Side-chain edits in a minibinder against a BLUF domain protein

The target was a BLUF domain-containing protein from Cyanobacteriota.

Target sequence: MRLHRLIYLSCATDGLSYPDLRDIMAKSEVNNVRDGITGMLCYGNGMFLQTLEGDRQKVSETYARILKDPRHHSAEIIEFKGIEERTFINWSMRLVQLGEMDSDTIRRLRLKYSPAATFQPSSMTAEQCFRFLKELYDISQGS

Starting binder sequence: MTEEERIVVEVLRNALKEVDEWARGELDVNPDFLLGRILELLAIGGAYTEEEAKELVREIEEAFKSMSKEEKRRVMRRLIERYLELKRAEQ

Structure prediction before any mutation:
Amino acid sequence: MRLHRLIYLSCATDGLSYPDLRDIMAKSEVNNVRDGITGMLCYGNGMFLQTLEGDRQKVSETYARILKDPRHHSAEIIEFKGIEERTFINWSMRLVQLGEMDSDTIRRLRLKYSPAATFQPSSMTAEQCFRFLKELYDISQGS
Amino acid sequence: MTEEERIVVEVLRNALKEVDEWARGELDVNPDFLLGRILELLAIGGAYTEEEAKELVREIEEAFKSMSKEEKRRVMRRLIERYLELKRAEQ
Repeated sequence: MRLHRLIYLSCATDGLSYPDLRDIMAKSEVNNVRDGITGMLCYGNGMFLQTLEGDRQKVSETYARILKDPRHHSAEIIEFKGIEERTFINWSMRLVQLGEMDSDTIRRLRLKYSPAATFQPSSMTAEQCFRFLKELYDISQGS
Repeated sequence: MTEEERIVVEVLRNALKEVDEWARGELDVNPDFLLGRILELLAIGGAYTEEEAKELVREIEEAFKSMSKEEKRRVMRRLIERYLELKRAEQ
């Protein structure tokens, strides 16, 4: 397996609905199990930030399908590189929603990596995006 | 069972763990979103038709909003468990 990690951001279309988010999540989970992909999707402030880990060809094909989804636009690849082992391993896809009702822990984490007022992944470096997602992943692993 | 149904079973088992984690206060997630995700997975797994899904999902989601946390846990678990039981019986 040519194990690769993709990180990308995009803008949600205006009026993205709760049913849209649930559909995205459910279909991503099924498709990612089929394709041997694991990952994490963040949504907040009208922005998506997602990471996918898996075989290089499967991740590339998945990204091509993601680009065709009309519920977002203006996608930007932040990172696409070979990795030695997965970082995001426990979910075929995990959705994290960020906003006003965030716990103190999540709010502090968001402010650590993004401008103080809002979640803006477009202002983050690739390393910052990865570390942010990794810390969110670690928080979500709590039992 | 089809390959898609097998995958849906795997994903739903994970969702079942999330329902229990949410109920214990160990997972911070909107329960209405969690329900909606479960209903979409059931549709992908062939539990009901696209037409049935539109009306049934709306009715379930509306009723769910007024349920207690314990009632919400029970409904979500029951939806998943019914599907898992049906698919075990088909093996």

Every structure described here, and every gain, loss or lack of change in binding, was estimated by computation rather than measured.

Step 1 was Ile7Ala, in the binder's first helix. The starting design had no reliable placement on the target, so Ile7 had no assignable contacts. The Ile7Ala variant was predicted to bind far better, and it became the incumbent, the design on which further edits were built. Ala7 rested against the target's Val30 and Val33. A methyl group probably let the helices approach more closely than branched isoleucine allowed.

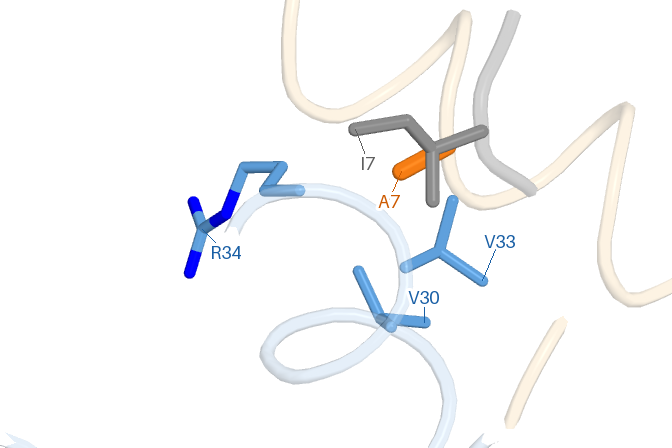
Ile7Ala near target Val30, Val33 and Arg34, with the old side chain gray, the new one orange and target residues blue. Throughout, dashed lines are the polar contacts of just the one model drawn; the discussion ignores those that don't recur across predictions.

Step 2, Glu26Gln, changed a binder loop residue that grazed the target's Gly142. The estimate was that it left binding about unchanged, and the incumbent stayed. Gln26 brushed the target's Ser143 instead, which suggested a position too peripheral for its charge to matter much.

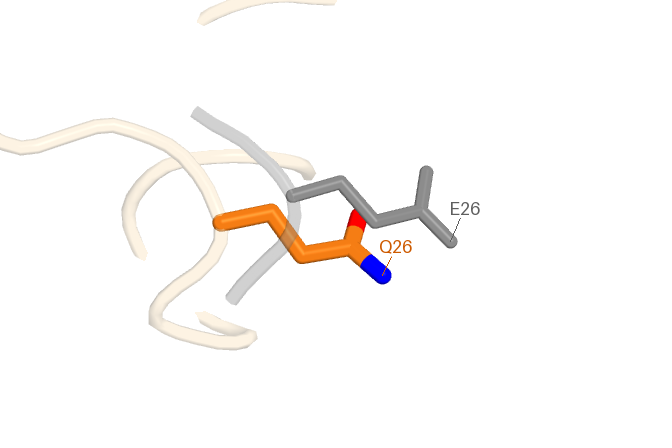
Glu26Gln, with no target residue near enough to be drawn.

Step 3 was Glu61Tyr, in the third helix, where the glutamate formed a salt bridge with the target's Arg22. The predicted binding outlook was negative, and the edit was dropped. Tyr61 still hydrogen-bonded to that arginine, but a neutral hydroxyl was probably a poor substitute for a complementary charge.

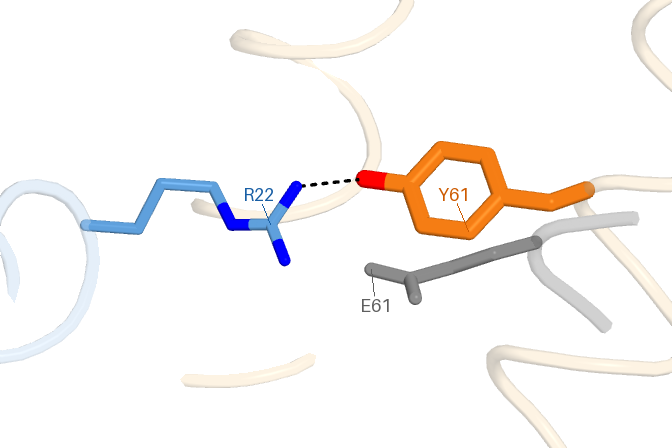
Glu61Tyr beside the target's Arg22.

Step 4 made Glu4Ile in the first helix, where Glu4 only skimmed the target's Val30. Given this edit, the binder was expected to bind much as before, so Glu4 remained. Ile4 packed more fully against the valine, apparently without enough benefit to register.

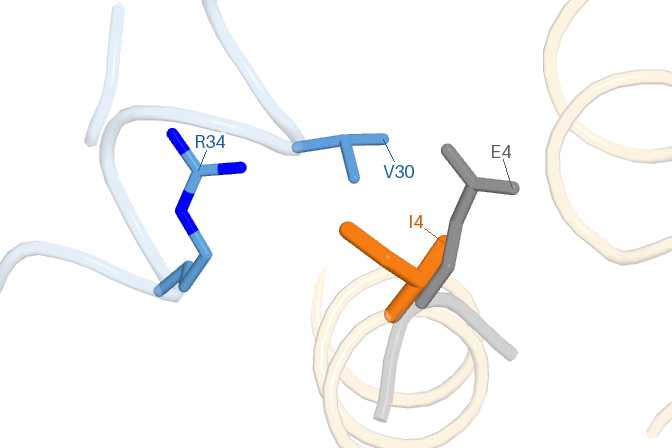
Glu4Ile with the target's Val30 and Arg34.

Step 5, Glu4Asp, shortened the same glutamate at the edge of the target's Val30. This variant was modelled as binding about equally and was not kept. Asp4 formed a salt bridge with the target's Arg34, while the binder's Glu40 lost its packing against target Arg22. The gain and loss may have cancelled.

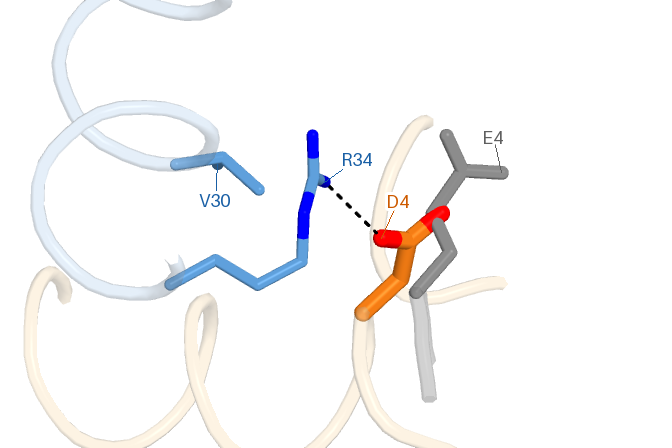
Glu4Asp with the target's Val30 and Arg34.

Step 6, Glu4Arg, reversed the charge at that light contact with target Val30. The calculation indicated little change in binding, and the incumbent stood. Arg4 likewise only skimmed the valine. In this background, the position seemed tolerant of acidic, basic and nonpolar side chains alike.

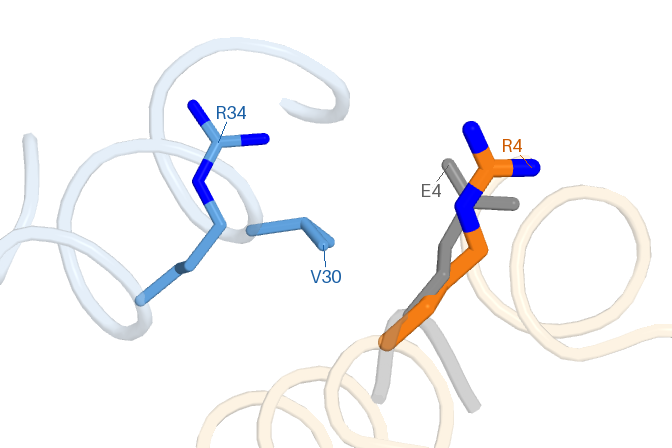
Glu4Arg with the target's Val30 and Arg34.

Step 7 was Glu40Ala, in the second helix. Glu40 packed against the target's Arg22 but also lay near its negatively charged Asp23. The computed outlook for binding was positive, and the variant became the incumbent. Ala40 made only faint contact with target Arg22, Asp23 and Ala26, and the binder's Glu4 gained a salt bridge to target Lys27. Relief of repulsion between the two acids probably outweighed the lost packing.

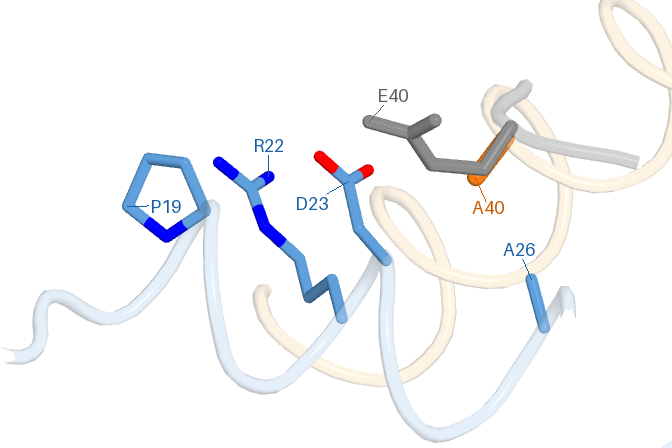
Glu40Ala among the target's Pro19, Arg22, Asp23 and Ala26.

Step 8 combined Arg13Glu in the first helix with Gly36Ala in the second. Arg13 had no persistent target contact, and Gly36 grazed the target's Arg22. With both edits, the binder was expected to bind worse, and neither was retained. Glu13 found no steady partner, while Ala36 packed against the arginine. These contacts did not explain the decline, and neither edit could be blamed alone.

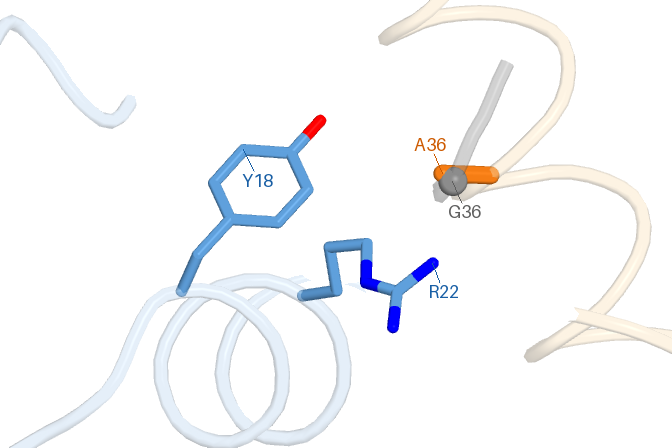
Gly36Ala near the target's Tyr18 and Arg22.

Step 9, Val8Met, lengthened a first-helix residue lying against the target's Val30. The variant was predicted to bind worse and was set aside. Met8 kept that contact and the binder's Ala7 reached target Arg34, but binder Glu4 lost its bridge to target Lys27, and binder Phe33 and Arg37 stopped packing against target Met25. The longer side chain may have shifted the whole binding face.

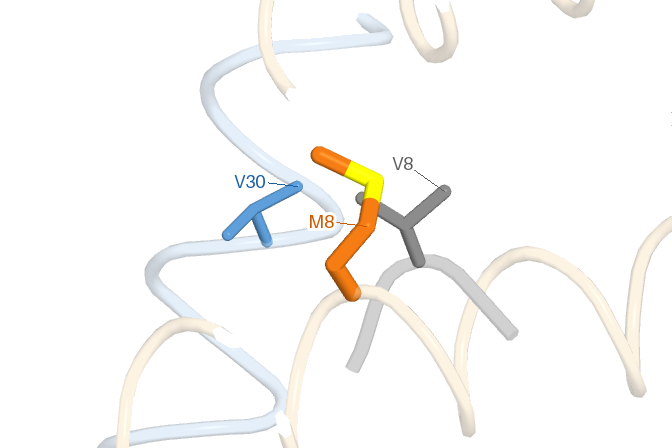
Val8Met beside the target's Val30.

Step 10 was Ala40Lys, where the alanine lightly touched the target's Arg22, Asp23 and Ala26. The estimate was that it strengthened binding, so Lys40 joined Ala7 in the incumbent. The lysine packed against target Asp23 and Ala26. Predictions here had improved from acidic to neutral to basic, as would be expected if the nearby aspartate set the preference.

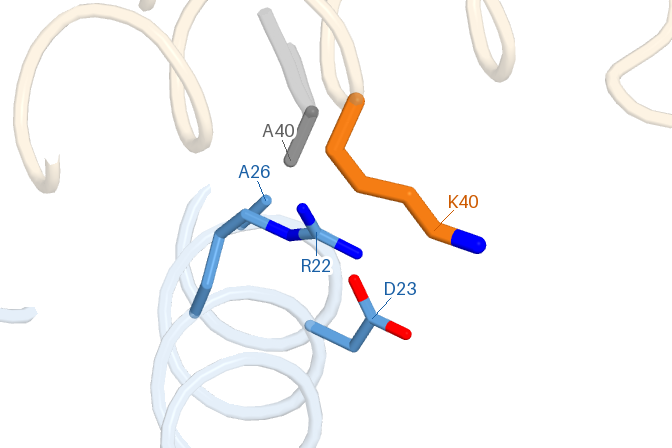
Ala40Lys with the target's Arg22, Asp23 and Ala26.

Step 11 paired Ala7Leu with the loop edit Asn30Lys. Ala7 sat against the target's Val30 and Val33, while the binder's Asn30 brushed target Tyr18. The predicted binding outlook was strongly negative, and the pair was discarded. The variant had no dependable placement. Leucine may have crowded the valines, as isoleucine seemed to, though the lysine could also have contributed.

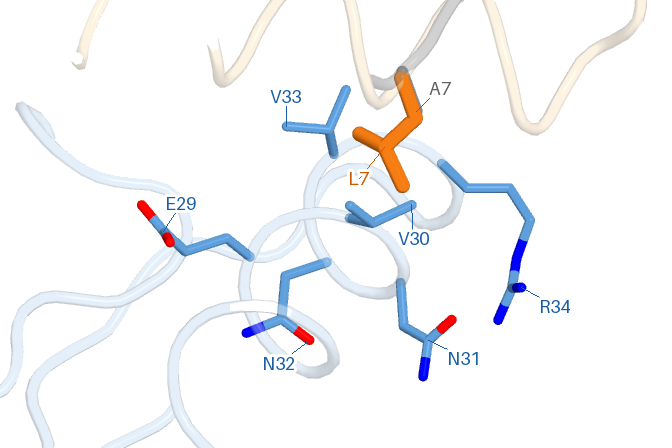
Ala7Leu overlaid on the incumbent's pose, with target residues Glu29 through Arg34.

Step 12, Val57Glu, changed a third-helix residue with no lasting target contact. Given this edit, the binder was expected to bind about the same, and Val57 stayed. Glu57 formed a salt bridge with target Arg22, but the backbone hydrogen bond between binder Phe33 and target Tyr18 disappeared. That arginine already had a partner in the binder's Glu61, so another acid may have added little.

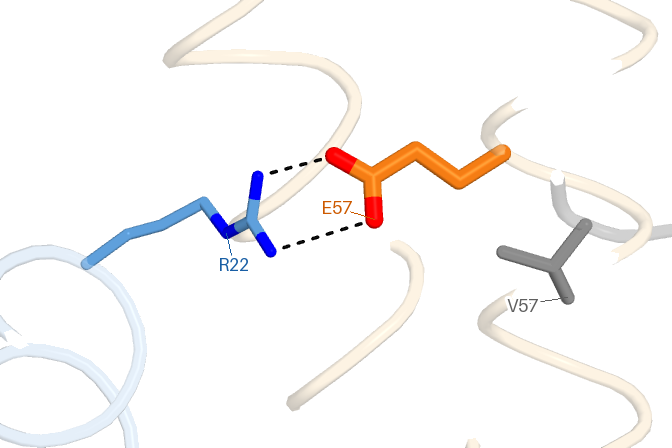
Val57Glu beside the target's Arg22.

Step 13 was Arg37Leu, in the second helix. Arg37 lay against the target's Met25 and formed a salt bridge with its Glu29. The variant was modelled as binding worse and was dropped. Leu37 packed against target Met25 and Ala26, but the bridge was gone and binder Phe33 lost its packing with that methionine. Arginine probably suited this site because it offered both a nonpolar stem and a charged tip.

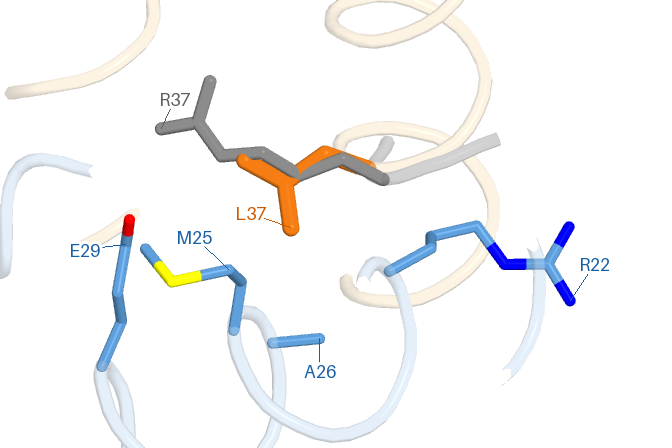
Arg37Leu among the target's Arg22, Met25, Ala26 and Glu29.

Step 14, Ala7Trp, replaced the alanine that met the target's Val30 and Val33. The calculation indicated greatly weakened binding, and Ala7 was kept. No trustworthy bound arrangement emerged. Together with the isoleucine and leucine variants, this single edit suggested that there was room here only for a small side chain.

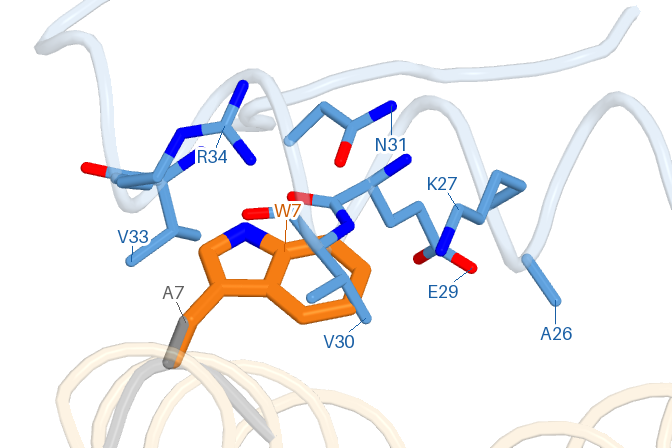
Ala7Trp overlaid on the incumbent's pose, with target residues including Val30, Val33 and Arg34.

Step 15 made Gly36Trp and Leu41Arg in the second helix. Gly36 skimmed the target's Arg22, and Leu41 rested on its Ala26. The computed binding outlook was far poorer, so the incumbent held. The variant could not be placed reliably. A bulky ring in a close gap, or a charge at a nonpolar contact, could each have disrupted the fit, but their effects were not separated.

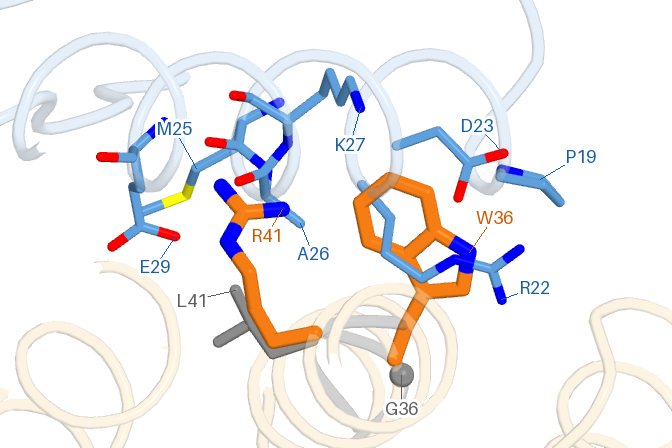
Gly36Trp and Leu41Arg overlaid on the incumbent's pose, with target residues including Arg22, Met25 and Ala26.

Step 16 combined Phe33Met and Gly36Gln, also in the second helix. Phe33 nestled among the target's Tyr18, Leu21, Arg22, Met25 and Leu95, with a backbone hydrogen bond to Tyr18, while Gly36 grazed the same Arg22. With these edits, the binder was expected to bind far worse, and both were rejected. New contacts could not be assigned with confidence. Losing the aromatic ring was one plausible cause and enlarging Gly36 another.

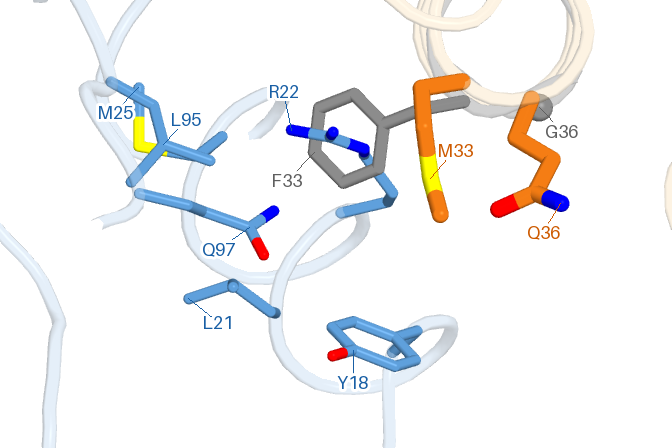
Phe33Met and Gly36Gln with the target's Tyr18, Leu21, Arg22, Met25, Leu95 and Gln97.

Step 17 paired Glu4Ile with Glu10Val in the first helix. Glu4 now had its salt bridge to the target's Lys27, and Glu10 lay against target Val33. The variant was predicted to bind better and became the incumbent. Ile4 packed against target Val30 and Val10 against target Val33, plausibly giving this nonpolar patch a better-matched cover. Glu4Ile alone had been neutral, but in an earlier background, so the credit could not go securely to Glu10Val.

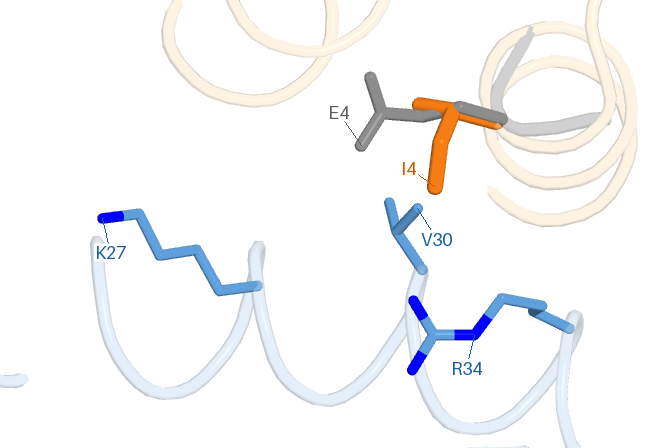
Glu4Ile with the target's Lys27, Val30 and Arg34.

Step 18 combined Glu18Lys in the first helix with Phe33Glu. The binder's Glu18 formed a salt bridge with target Arg94, and Phe33 occupied the patch formed by target Tyr18, Leu21, Arg22, Met25 and Leu95. The predicted outlook for binding was sharply negative, and neither edit was kept. No reliable complex was obtained. Lysine would have faced a like charge and glutamate a largely nonpolar surface, so either or both may have been responsible.

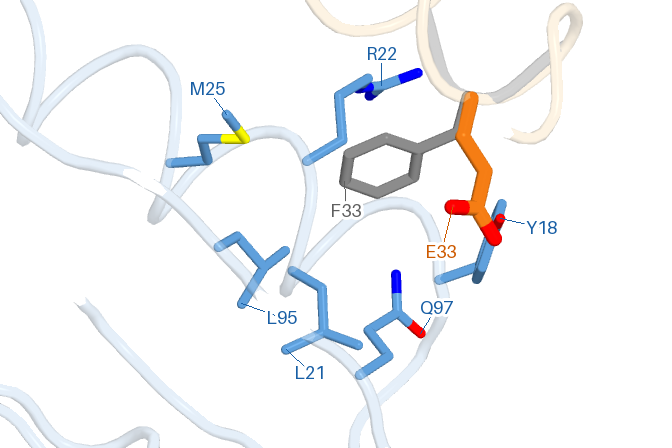
Phe33Glu overlaid on the incumbent's pose, with target residues including Tyr18, Leu21, Met25 and Leu95.

The best design overall was the incumbent from step 17, which differed from the start by Glu4Ile, Ile7Ala, Glu10Val and Glu40Lys. It had a confidently modelled interface and was predicted to bind far better than the starting design.

Final binder sequence: MTEIERAVVVVLRNALKEVDEWARGELDVNPDFLLGRILKLLAIGGAYTEEEAKELVREIEEAFKSMSKEEKRRVMRRLIERYLELKRAEQ

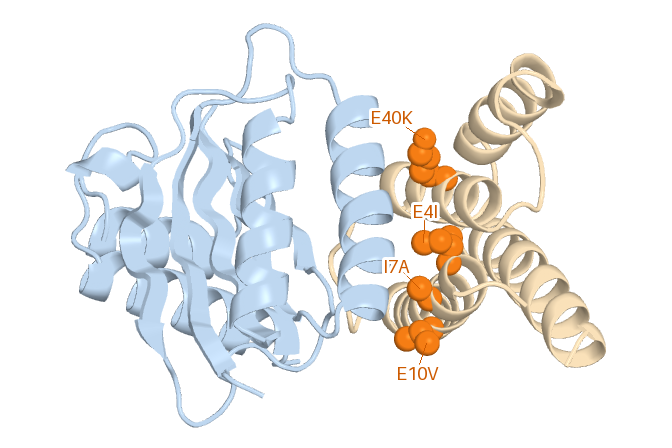
The whole final complex, with the target pale blue, the binder pale orange and side chains that differ from the start as orange spheres.

The predictions favored a close nonpolar fit over the target's helical Val30 and Val33. The binder supplied this with a small Ala7 surrounded by Ile4, Val8, Val10 and Val11. On its second helix, Leu41 and Ile44 covered target Ala26, and aromatic Phe33 filled the patch around target Tyr18, Leu21, Met25 and Leu95.

Around that core they favored complementary charges: binder Glu18 with target Arg94, binder Arg37 with target Glu29, and binder Glu61 with target Arg22. Binder Lys40 formed a salt bridge with target Asp23 in the final model, despite lying near the target's Lys27.

They disfavored bulk at binder position 7, methionine at 8, an acid at 40, and giving up the salt bridges at 37 and 61. Every variant that replaced Phe33 or enlarged Gly36 also fared worse, although always with another edit present. An added contact was no guarantee of better predicted binding, particularly when existing contacts were lost elsewhere.